# Antibody Fv variants against a viral metagenome tail protein

Target, a tail protein from a viral metagenome: MALSETYAGNIVVVASPFEFSAKASGALNEGRVVQLNTAVTNLVEGVPCVQQADANSATPIGYVDSDWEANDMCVVYKGGIARLEDSGTGITISERVMCDSDGKIKTYASGTSGAIVGVALETISASAFGQVFVNISYNTDVA

Starting Fv, numbered sequentially along each chain: VH: QVQLVESGPGRVKPSQTLSLTCTVSGDSIDNRHHSWNWIRQPAGKELEWIGRIQYIPYPSYNPSLKSRVTISVDRSKNEFSLTLNSVTAADTAVYFCGRRLNGRGIDYWGQGTLVTVSS VL: AIQMTQSPSTLSASVGDRVTITCRASQDIEYKLAWYQQKPGKAPKLLIYDAKTLQSGVPTRFSGSGSGTEFTLTISSLQPDDFASYYCQQYYSSHTFGRGTKVEIK

Co-folded model of the target and the binder:
């Protein structure tokens, strides 16, 4: 990635009113969805511990928009328009998206468990970043 | 085109505070994809990461220096700064500022500035 | 803090030699490792990030490998410009540099 690949000016993501501090359990990469680290059963320094979400996660709680080192405080966003990383299959505009491995996203598959993270606002090429309207829906039904 | 330049006094007396500023051009200190780092290297010795700051106010510091170090940002000047308290001769080193791109290493470094701690 | 054990500390080599430098992390750092080259009086130069990805503009005789706790930098055929010190850096938690490897002319 070259210097000129930092995005062309700040895209004003409609400011999310819903952000919170967390502790990174492992390294977190920009554009990844996160879930709680359930091995840590209590708040640490007054905040929850998070990790990149598992594939098909039923309990994602937000995403990160920057890199965070393990054991550092981080900021998690719960909504808004986000740049999220595709897991390798690509996503068509207007498709619902869900978690894949390492907090990346994929097209929501009917009949599978896992939460809906949101809706793609553009077609996203395989392994590319793309804009997603994030509105997490906790759906445990398998159709 | 990205350029980082360290500035500050070259000599600091023991027990006083070392202050350095890194002026950034060709990039914005508020860029969400970058972190802004301080690294030092005593003469003939290994590199030591001091800490970094990102677009939000959660700096990360080397645990061995955490009690003495502060990194801050002046957005109006596109600068970030290092403060190291209670210095000793062991803090004599070349101090570098550096930009780290998310997902990568430090790709732009300042030229370095020598800070000598002596009476 | 994560300790980075870099070996050897000094290496004597001739132009054309294959050079291998190793870093071992005290815990799993995934692929969060970079390699730097530093010449006397200069700032370090990034060679490789994410253990094996070559930085733009770096000659292909440089390569990196490894993951988890064991990492290797290889120079396939040493050139005169390659006599320098080399450092690994982990960026999984905090940042820690290896102690460096000085590659000297034999």
């Amino acid at each position: 990635m070259a210097l000129s690949e930092t995005y062309a000016g700040n895209i004003v993501v409609v400011a999310s009113p819903f952000e919170f501090s967390a502790k990174a359990s492992g390294a977190l990469n920009e554009g990844r969805v996160v879930q709680l680290n359930t091995a840590v059963t209590n708040l640490v320094e007054g905040v929850p511990c998070v990790q990149q979400a598992d594939a098909n996660s039923a309990t994602p709680i937000g995403y990160v928009d920057s890199d965070w080192e393990a054991n550092d405080m981080c900021v998690v966003y719960k909504g808004g328009i986000a740049r999220l990383e595709d897991s390798g299959t690509g996503i068509t505009i207007s498709e619902r998206v869900m978690c894949d491995s390492d907090g990346k996203i994929k097209t929501y598959a009917s009949g599978t468990s896992g939460a809906i993270v949101g809706v793609a606002l553009e077609t996203i090429s395989a392994s590319a970043f793309g804009q997603v309207f994030v509105n997490i829906s906790y759906n445990t039904d398998v159709a | 085109q990205v350029q980082l330049v360290e500035s500050g006094p070259g000599r600091v007396k023991p027990s006083q505070t070392l202050s350095l500023t890194c002026t950034v051009s060709g990039d914005s200190i508020d860029n969400r994809h970058h972190s802004w780092n301080w690294i030092r290297q005593p003469a003939g010795k290994e590199l030591e990461w001091i800490g970094r700051i990102q677009y939000i106010p959660y700096p990360s510091y080397n645990p061995s220096l955490k009690s003495r170090v502060t990194i801050s940002v002046d957005r109006s000047k596109n600068e970030f700064s290092l403060t190291l308290n209670s210095v000793t001769a062991a803090d004599t080193a070349v101090y570098f500022c550096g930009r780290r791109l998310n997902g990568r290493g430090i790709d732009y470094w300042g030229q370095g500035t020598l800070v000598t701690v002596s009476s | 803090a994560i300790q980075m054990t870099q070996s050897p500390s000094t290496l004597s080599a001739s132009v054309g030699d294959r050079v291998t430098i190793t870093c071992r992390a005290s815990q799993d750092i995934e692929y969060k490792l970079a390699w730097y080259q530093q010449k006397p009086g200069k700032a370090p130069k990034l060679l490789i990030y994410d253990a094996k990805t070559l930085q733009s503009g770096v000659p292909t005789r440089f390569s990196g490998s490894g993951s988890g706790t064991e990492f290797t930098l290889t120079i396939s055929s040493l050139q005169p410009d390659d006599f320098a010190s080399y450092y690994c850096q982990q960026y999984y938690s905090s940042h820690t540099f290896g102690r460096g490897t000085k590659v000297e002319i034999k």

All structures and effects of sequence changes were predicted computationally, not measured.

## Heavy CDR1 and the surrounding loops

The variant with heavy Arg32 to His, heavy Gly103 to Ser and light Tyr92 to Asn was predicted to bind worse than the starting design, which remained the reference. The pose shifted, and the salt bridges from heavy Arg32 to target Asp65 and heavy Arg100 to target Glu69 disappeared, as did light Tyr92's packing against target Ala27 and Ala70. New hydrogen bonds to target Asn29 and Glu30 apparently did not compensate.

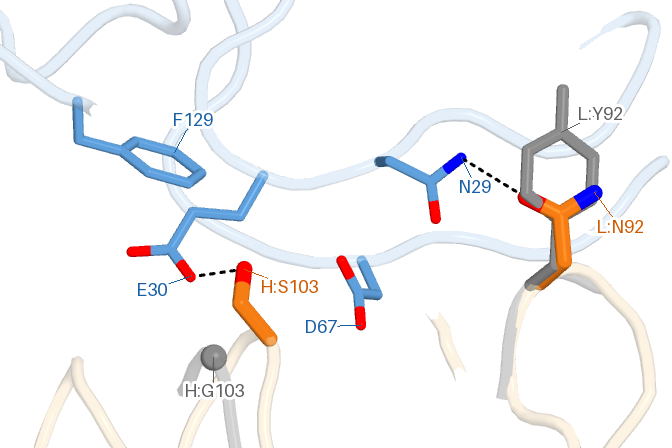
Light Tyr92 to Asn and heavy Gly103 to Ser (old side chains gray, new orange), with target Asn29, Glu30 and Asp67 in blue. Here and below, any dashes link polar atoms that lie close in one sampled model; the text counts only contacts that most of the models share.

For heavy His33 to Tyr with heavy Arg100 to Lys, the predicted verdict was favorable. Heavy His33 had rested against target Tyr7; in a shifted pose, the tyrosine lay against target Asp65 and Ser66 and hydrogen-bonded to the aspartate, a plausible fit for a polar aromatic. Heavy Lys100 kept the salt bridge to target Glu69, and heavy Arg32 gained one to target Glu19. This variant became the reference.

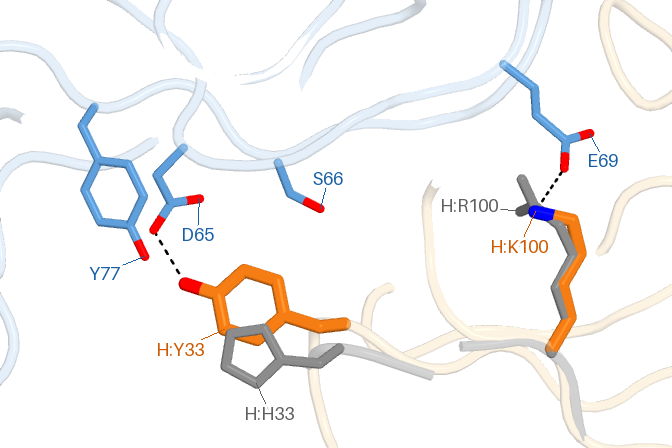
Heavy His33 to Tyr and Arg100 to Lys, with target Asp65, Ser66 and Glu69.

After heavy His34 to Leu, heavy Gln54 to Leu and light Tyr31 to Arg, the binder gained predicted affinity, and all three were carried forward. Heavy position 54 traded a hydrogen bond to the target Met73 backbone for glancing contact with target Trp68, Asp72 and Met73. Neither other position steadily touched the target before or after, so the contacts left the gain unexplained.

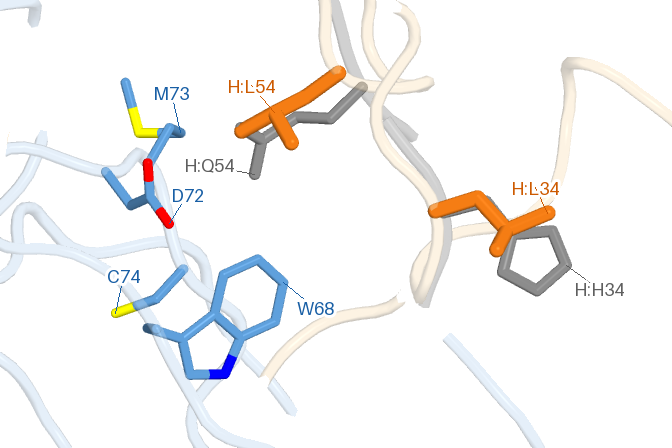
Heavy Gln54 to Leu and His34 to Leu, with target Trp68, Asp72 and Met73.

For heavy Tyr33 to Met with heavy Arg52 to His, modelled binding was lower. The pose moved, and methionine lost the tyrosine's hold on target Asp65 and Ser66. Heavy Arg52's salt bridges to target Glu69 and Asp72 gave way to a hydrogen bond with the latter; a shorter, mostly neutral histidine probably suited this acidic patch less.

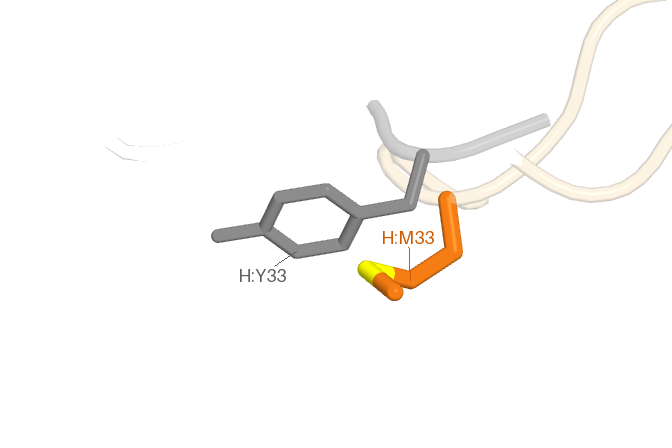
Heavy Tyr33 to Met, with the old binder overlaid on the new pose.

## The light chain and heavy CDR2 and CDR3

Heavy Arg32 to Ser, light Glu30 to Asp and light Tyr91 to Ile came next, and the prediction was greatly weakened binding. In the reference, heavy Arg32 engaged target Glu19 and Tyr77, light Glu30 hydrogen-bonded to target Asn29, and light Tyr91 grazed target Glu69. The variant could not be placed reliably, leaving its contacts unknown.

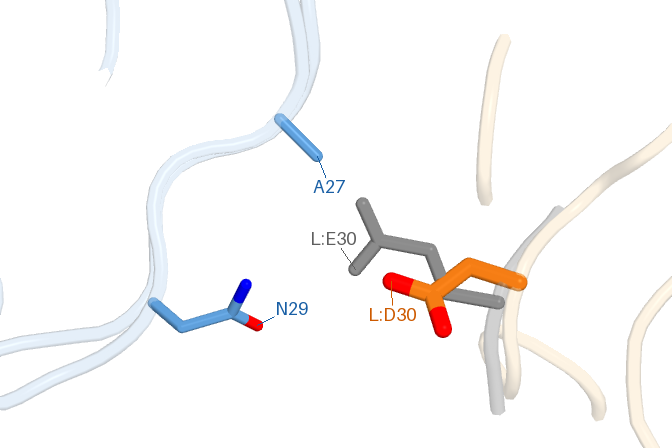
Light Glu30 to Asp, overlaid on the reference pose beside target Ala27 and Asn29.

The variant with heavy Leu54 to Met, heavy Gly103 to Thr and light His95 to Phe was predicted to bind far worse. Light His95 had hydrogen-bonded to target Glu69, while both heavy residues had only brushed the target. No trustworthy pose emerged to explain the drop.

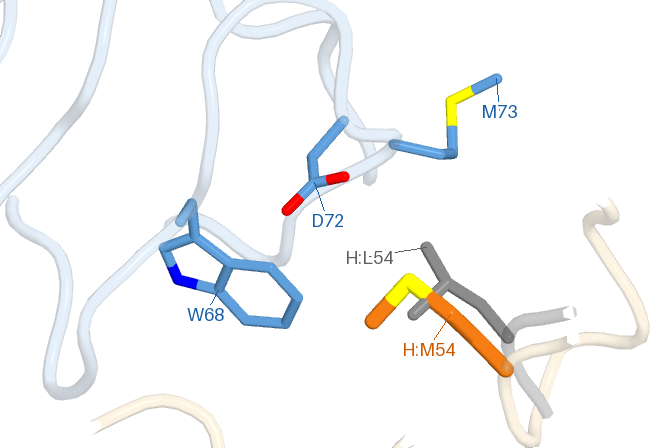
Heavy Leu54 to Met, with target Trp68, Asp72 and Met73.

On heavy Ile56 to Leu, heavy Pro59 to Thr and light His95 to Asp, the computed verdict was favorable, making this the reference. The replaced residues offered no clear reason: heavy position 56 lost its packing against target Met73, heavy position 59 still made no steady contact, and light Asp95 put a negative charge beside target Glu69 in place of a hydrogen bond. The benefit may have been indirect. Although heavy Tyr58 let go of target Lys23 and Glu45, heavy Leu54 settled against target Trp68 and Asp72, and heavy Tyr55 gained a hydrogen bond to target Ser21.

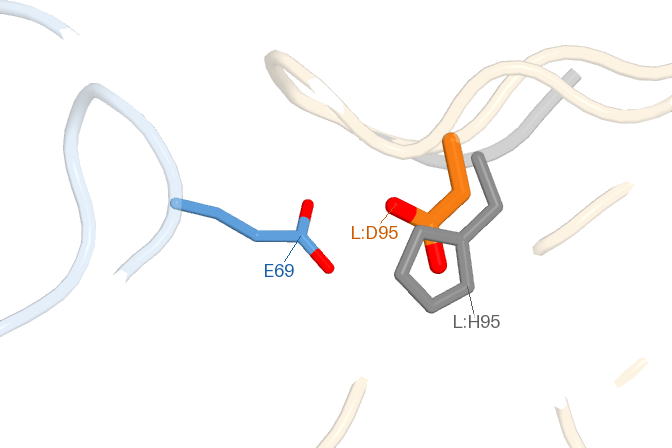
Light His95 to Asp, with target Glu69.

After heavy Gly103 to Tyr and light Lys32 to Tyr, predicted affinity fell sharply, and the pose was uncertain. Light Lys32 had hydrogen-bonded to target Asn29 and formed a salt bridge with target Asp67, which heavy Gly103 skimmed. Either lost charge or added bulk there could have been responsible.

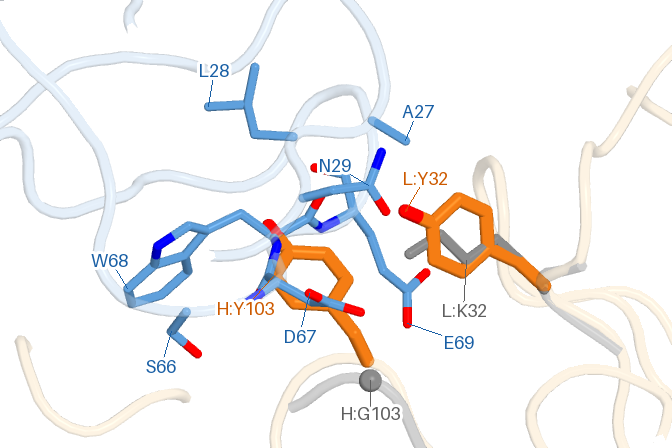
Light Lys32 to Tyr and heavy Gly103 to Tyr, overlaid on the reference pose near target Asn29 and Asp67.

For heavy Asn102 to Leu with light Tyr92 to Ser, expected binding was much lower. Leucine leaned on target Trp68 but could not reproduce the asparagine's hydrogen bonds to target Ser66 and the Asp67 backbone. Light Ser92 kept the backbone hydrogen bond with target Ala70 but lacked the ring that had covered target Ala27 and Ala70.

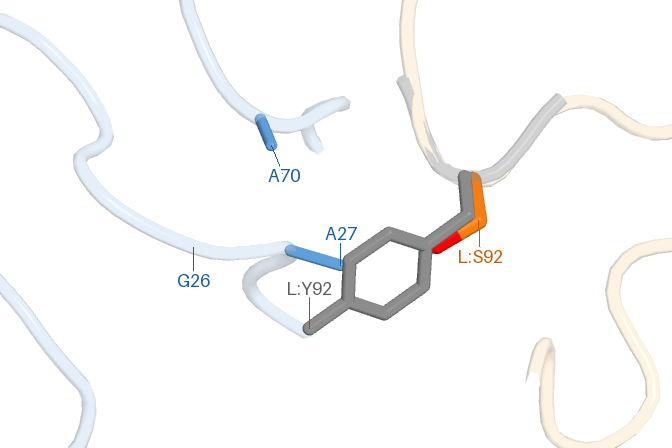
Light Tyr92 to Ser, with target Gly26, Ala27 and Ala70.

Heavy Tyr58 to Trp was paired with light Lys32 to Tyr, and the prediction was greatly weakened binding, without a dependable pose. Heavy Tyr58 had hydrogen-bonded to target Ser21 and rested on target Met73. This second drop involving light Tyr32 suggested that the lysine mattered, though neither variant isolated it.

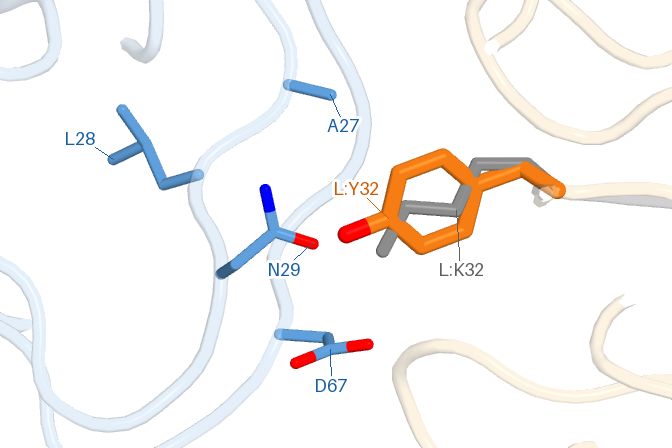
Light Lys32 to Tyr, overlaid on the reference pose with target Ala27, Leu28, Asn29 and Asp67.

## Heavy CDR1 and CDR2 along the target strands

The variant with heavy Leu54 to Tyr and heavy Tyr58 to Lys was predicted to bind far worse. Its placement was too uncertain to show new contacts. Tyrosine may have crowded the leucine's site at target Trp68 and Asp72, or lysine may have been a poor substitute for a ring against target Met73.

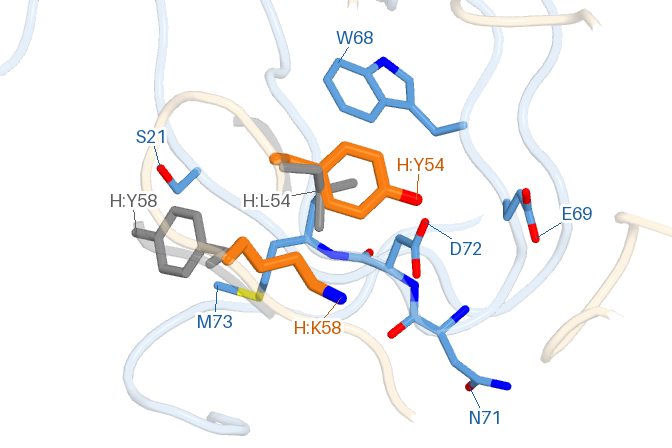
Heavy Tyr58 to Lys and Leu54 to Tyr, overlaid on the reference pose near target Ser21, Trp68, Asp72 and Met73.

For heavy Tyr55 to Lys with heavy Ser60 to Val, the predicted verdict was strongly unfavorable. Lysine still reached target Ser21 and Val75 but lost the ring's packing against target Trp68 and Cys74. Valine replaced serine's hydrogen bond to target Asp72 with nonpolar contact, probably a poor exchange beside a carboxylate.

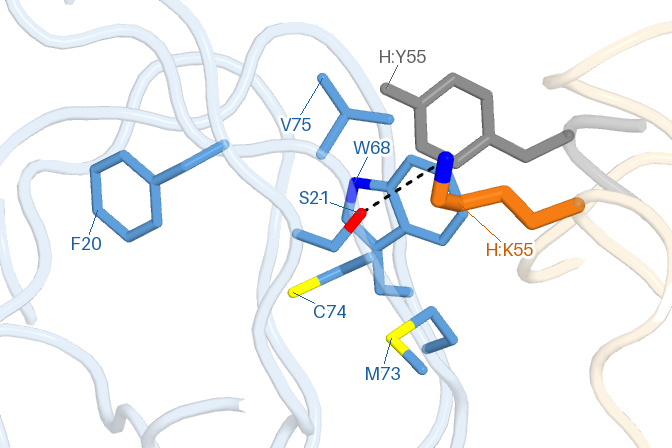
Heavy Tyr55 to Lys, with target Ser21, Trp68, Cys74 and Val75.

After heavy Tyr33 to Phe, heavy Leu54 to Phe and heavy Tyr55 to Phe, the binder showed a large loss in computed affinity. In a shifted pose, heavy Phe54 kept the leucine's partners, but heavy Phe33 retained only target Ser66 and heavy Phe55 made no lasting contact. The missing hydrogen bonds to target Asp65 and Ser21 suggested a role for the tyrosine hydroxyls.

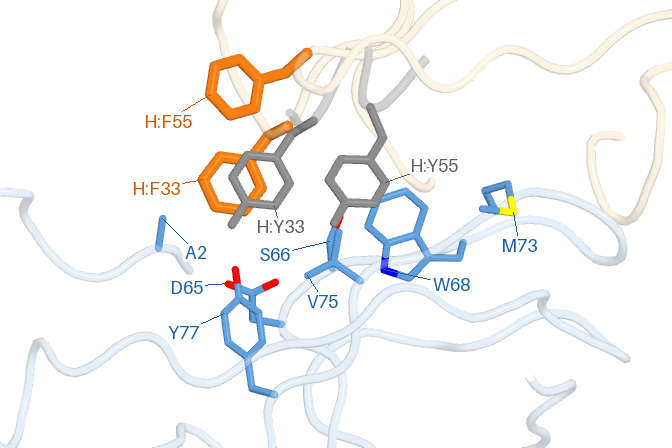
Heavy Tyr33 to Phe and Tyr55 to Phe, with target Asp65, Ser66, Trp68 and Val75.

## Light CDR3 and the heavy-chain tyrosines

For heavy Tyr33 to Ser with light Asp95 to Ser, modelled binding was much lower. Light Ser95 removed the like charge beside target Glu69, but heavy Ser33 no longer held target Asp65 and Ser66. The pose moved and heavy Arg32 switched from target Glu19 to Asp65, changes that seemingly outweighed any electrostatic relief.

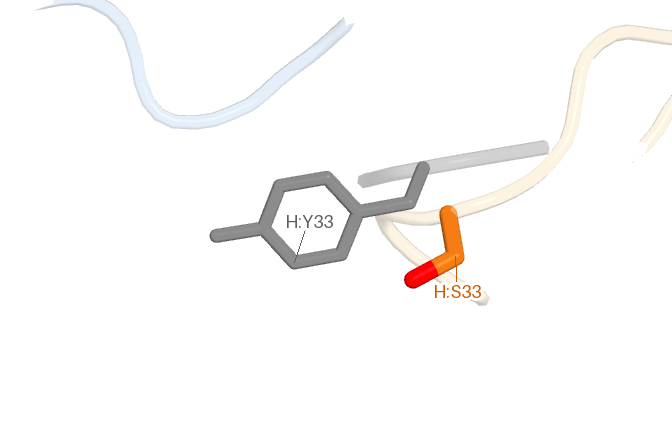
Heavy Tyr33 to Ser, with the old binder overlaid on the new pose.

Heavy Tyr55 to Lys was combined with light Tyr92 to Leu, and the prediction was weakened binding relative to the reference. Heavy Lys55 again missed target Trp68 and Cys74. Light Leu92 preserved contact with target Ala27 and the backbone bond to target Ala70, but no longer packed against the latter. Both sites appeared better served by a broad ring.

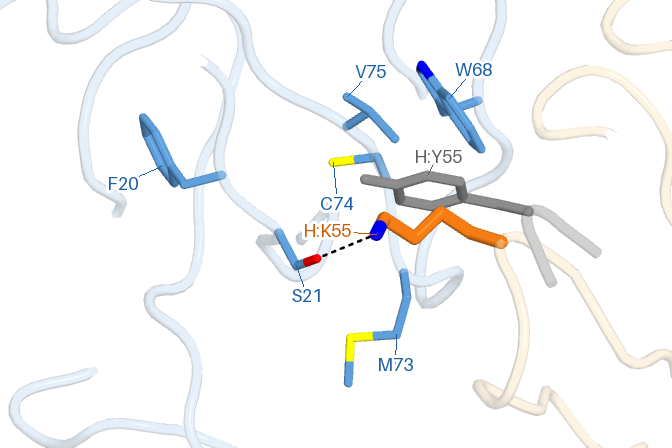
Heavy Tyr55 to Lys, beside target Ser21, Trp68, Cys74 and Val75.

## The whole interface

The best design carried heavy His33 to Tyr, His34 to Leu, Gln54 to Leu, Ile56 to Leu, Pro59 to Thr and Arg100 to Lys, plus light Tyr31 to Arg and His95 to Asp. It was predicted to bind far better than the start, with a confidently modelled interface.

Final sequence: VH: QVQLVESGPGRVKPSQTLSLTCTVSGDSIDNRYLSWNWIRQPAGKELEWIGRILYLPYTSYNPSLKSRVTISVDRSKNEFSLTLNSVTAADTAVYFCGRKLNGRGIDYWGQGTLVTVSS VL: AIQMTQSPSTLSASVGDRVTITCRASQDIERKLAWYQQKPGKAPKLLIYDAKTLQSGVPTRFSGSGSGTEFTLTISSLQPDDFASYYCQQYYSSDTFGRGTKVEIK

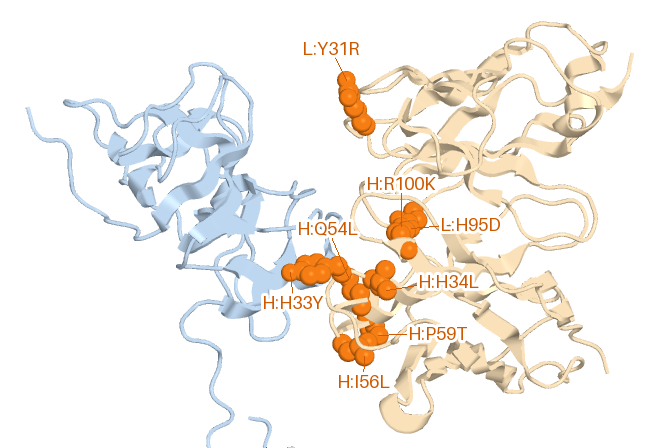
The final complex, with the target pale blue, the binder pale orange and side chains differing from the start as orange spheres.

The predictions favored positive side chains facing the target's acids: heavy Arg32 at target Glu19, heavy Arg52 at target Glu69 and Asp72, heavy Lys100 at target Glu69, and light Lys32 at target Asp67. They favored tyrosines that both packed and hydrogen-bonded at heavy 33, 55 and 58, and another at light 92 over target Ala27 and Ala70. Leucine suited heavy 54 against target Trp68, while small polar residues at heavy 60, heavy 102 and light 93 supplied hydrogen bonds.

The predictions disfavored variants that removed those positive charges, replaced those tyrosines, made heavy 60 or 102 nonpolar, or enlarged heavy Gly103. Because replacements always came in groups, each single-position preference remained an inference.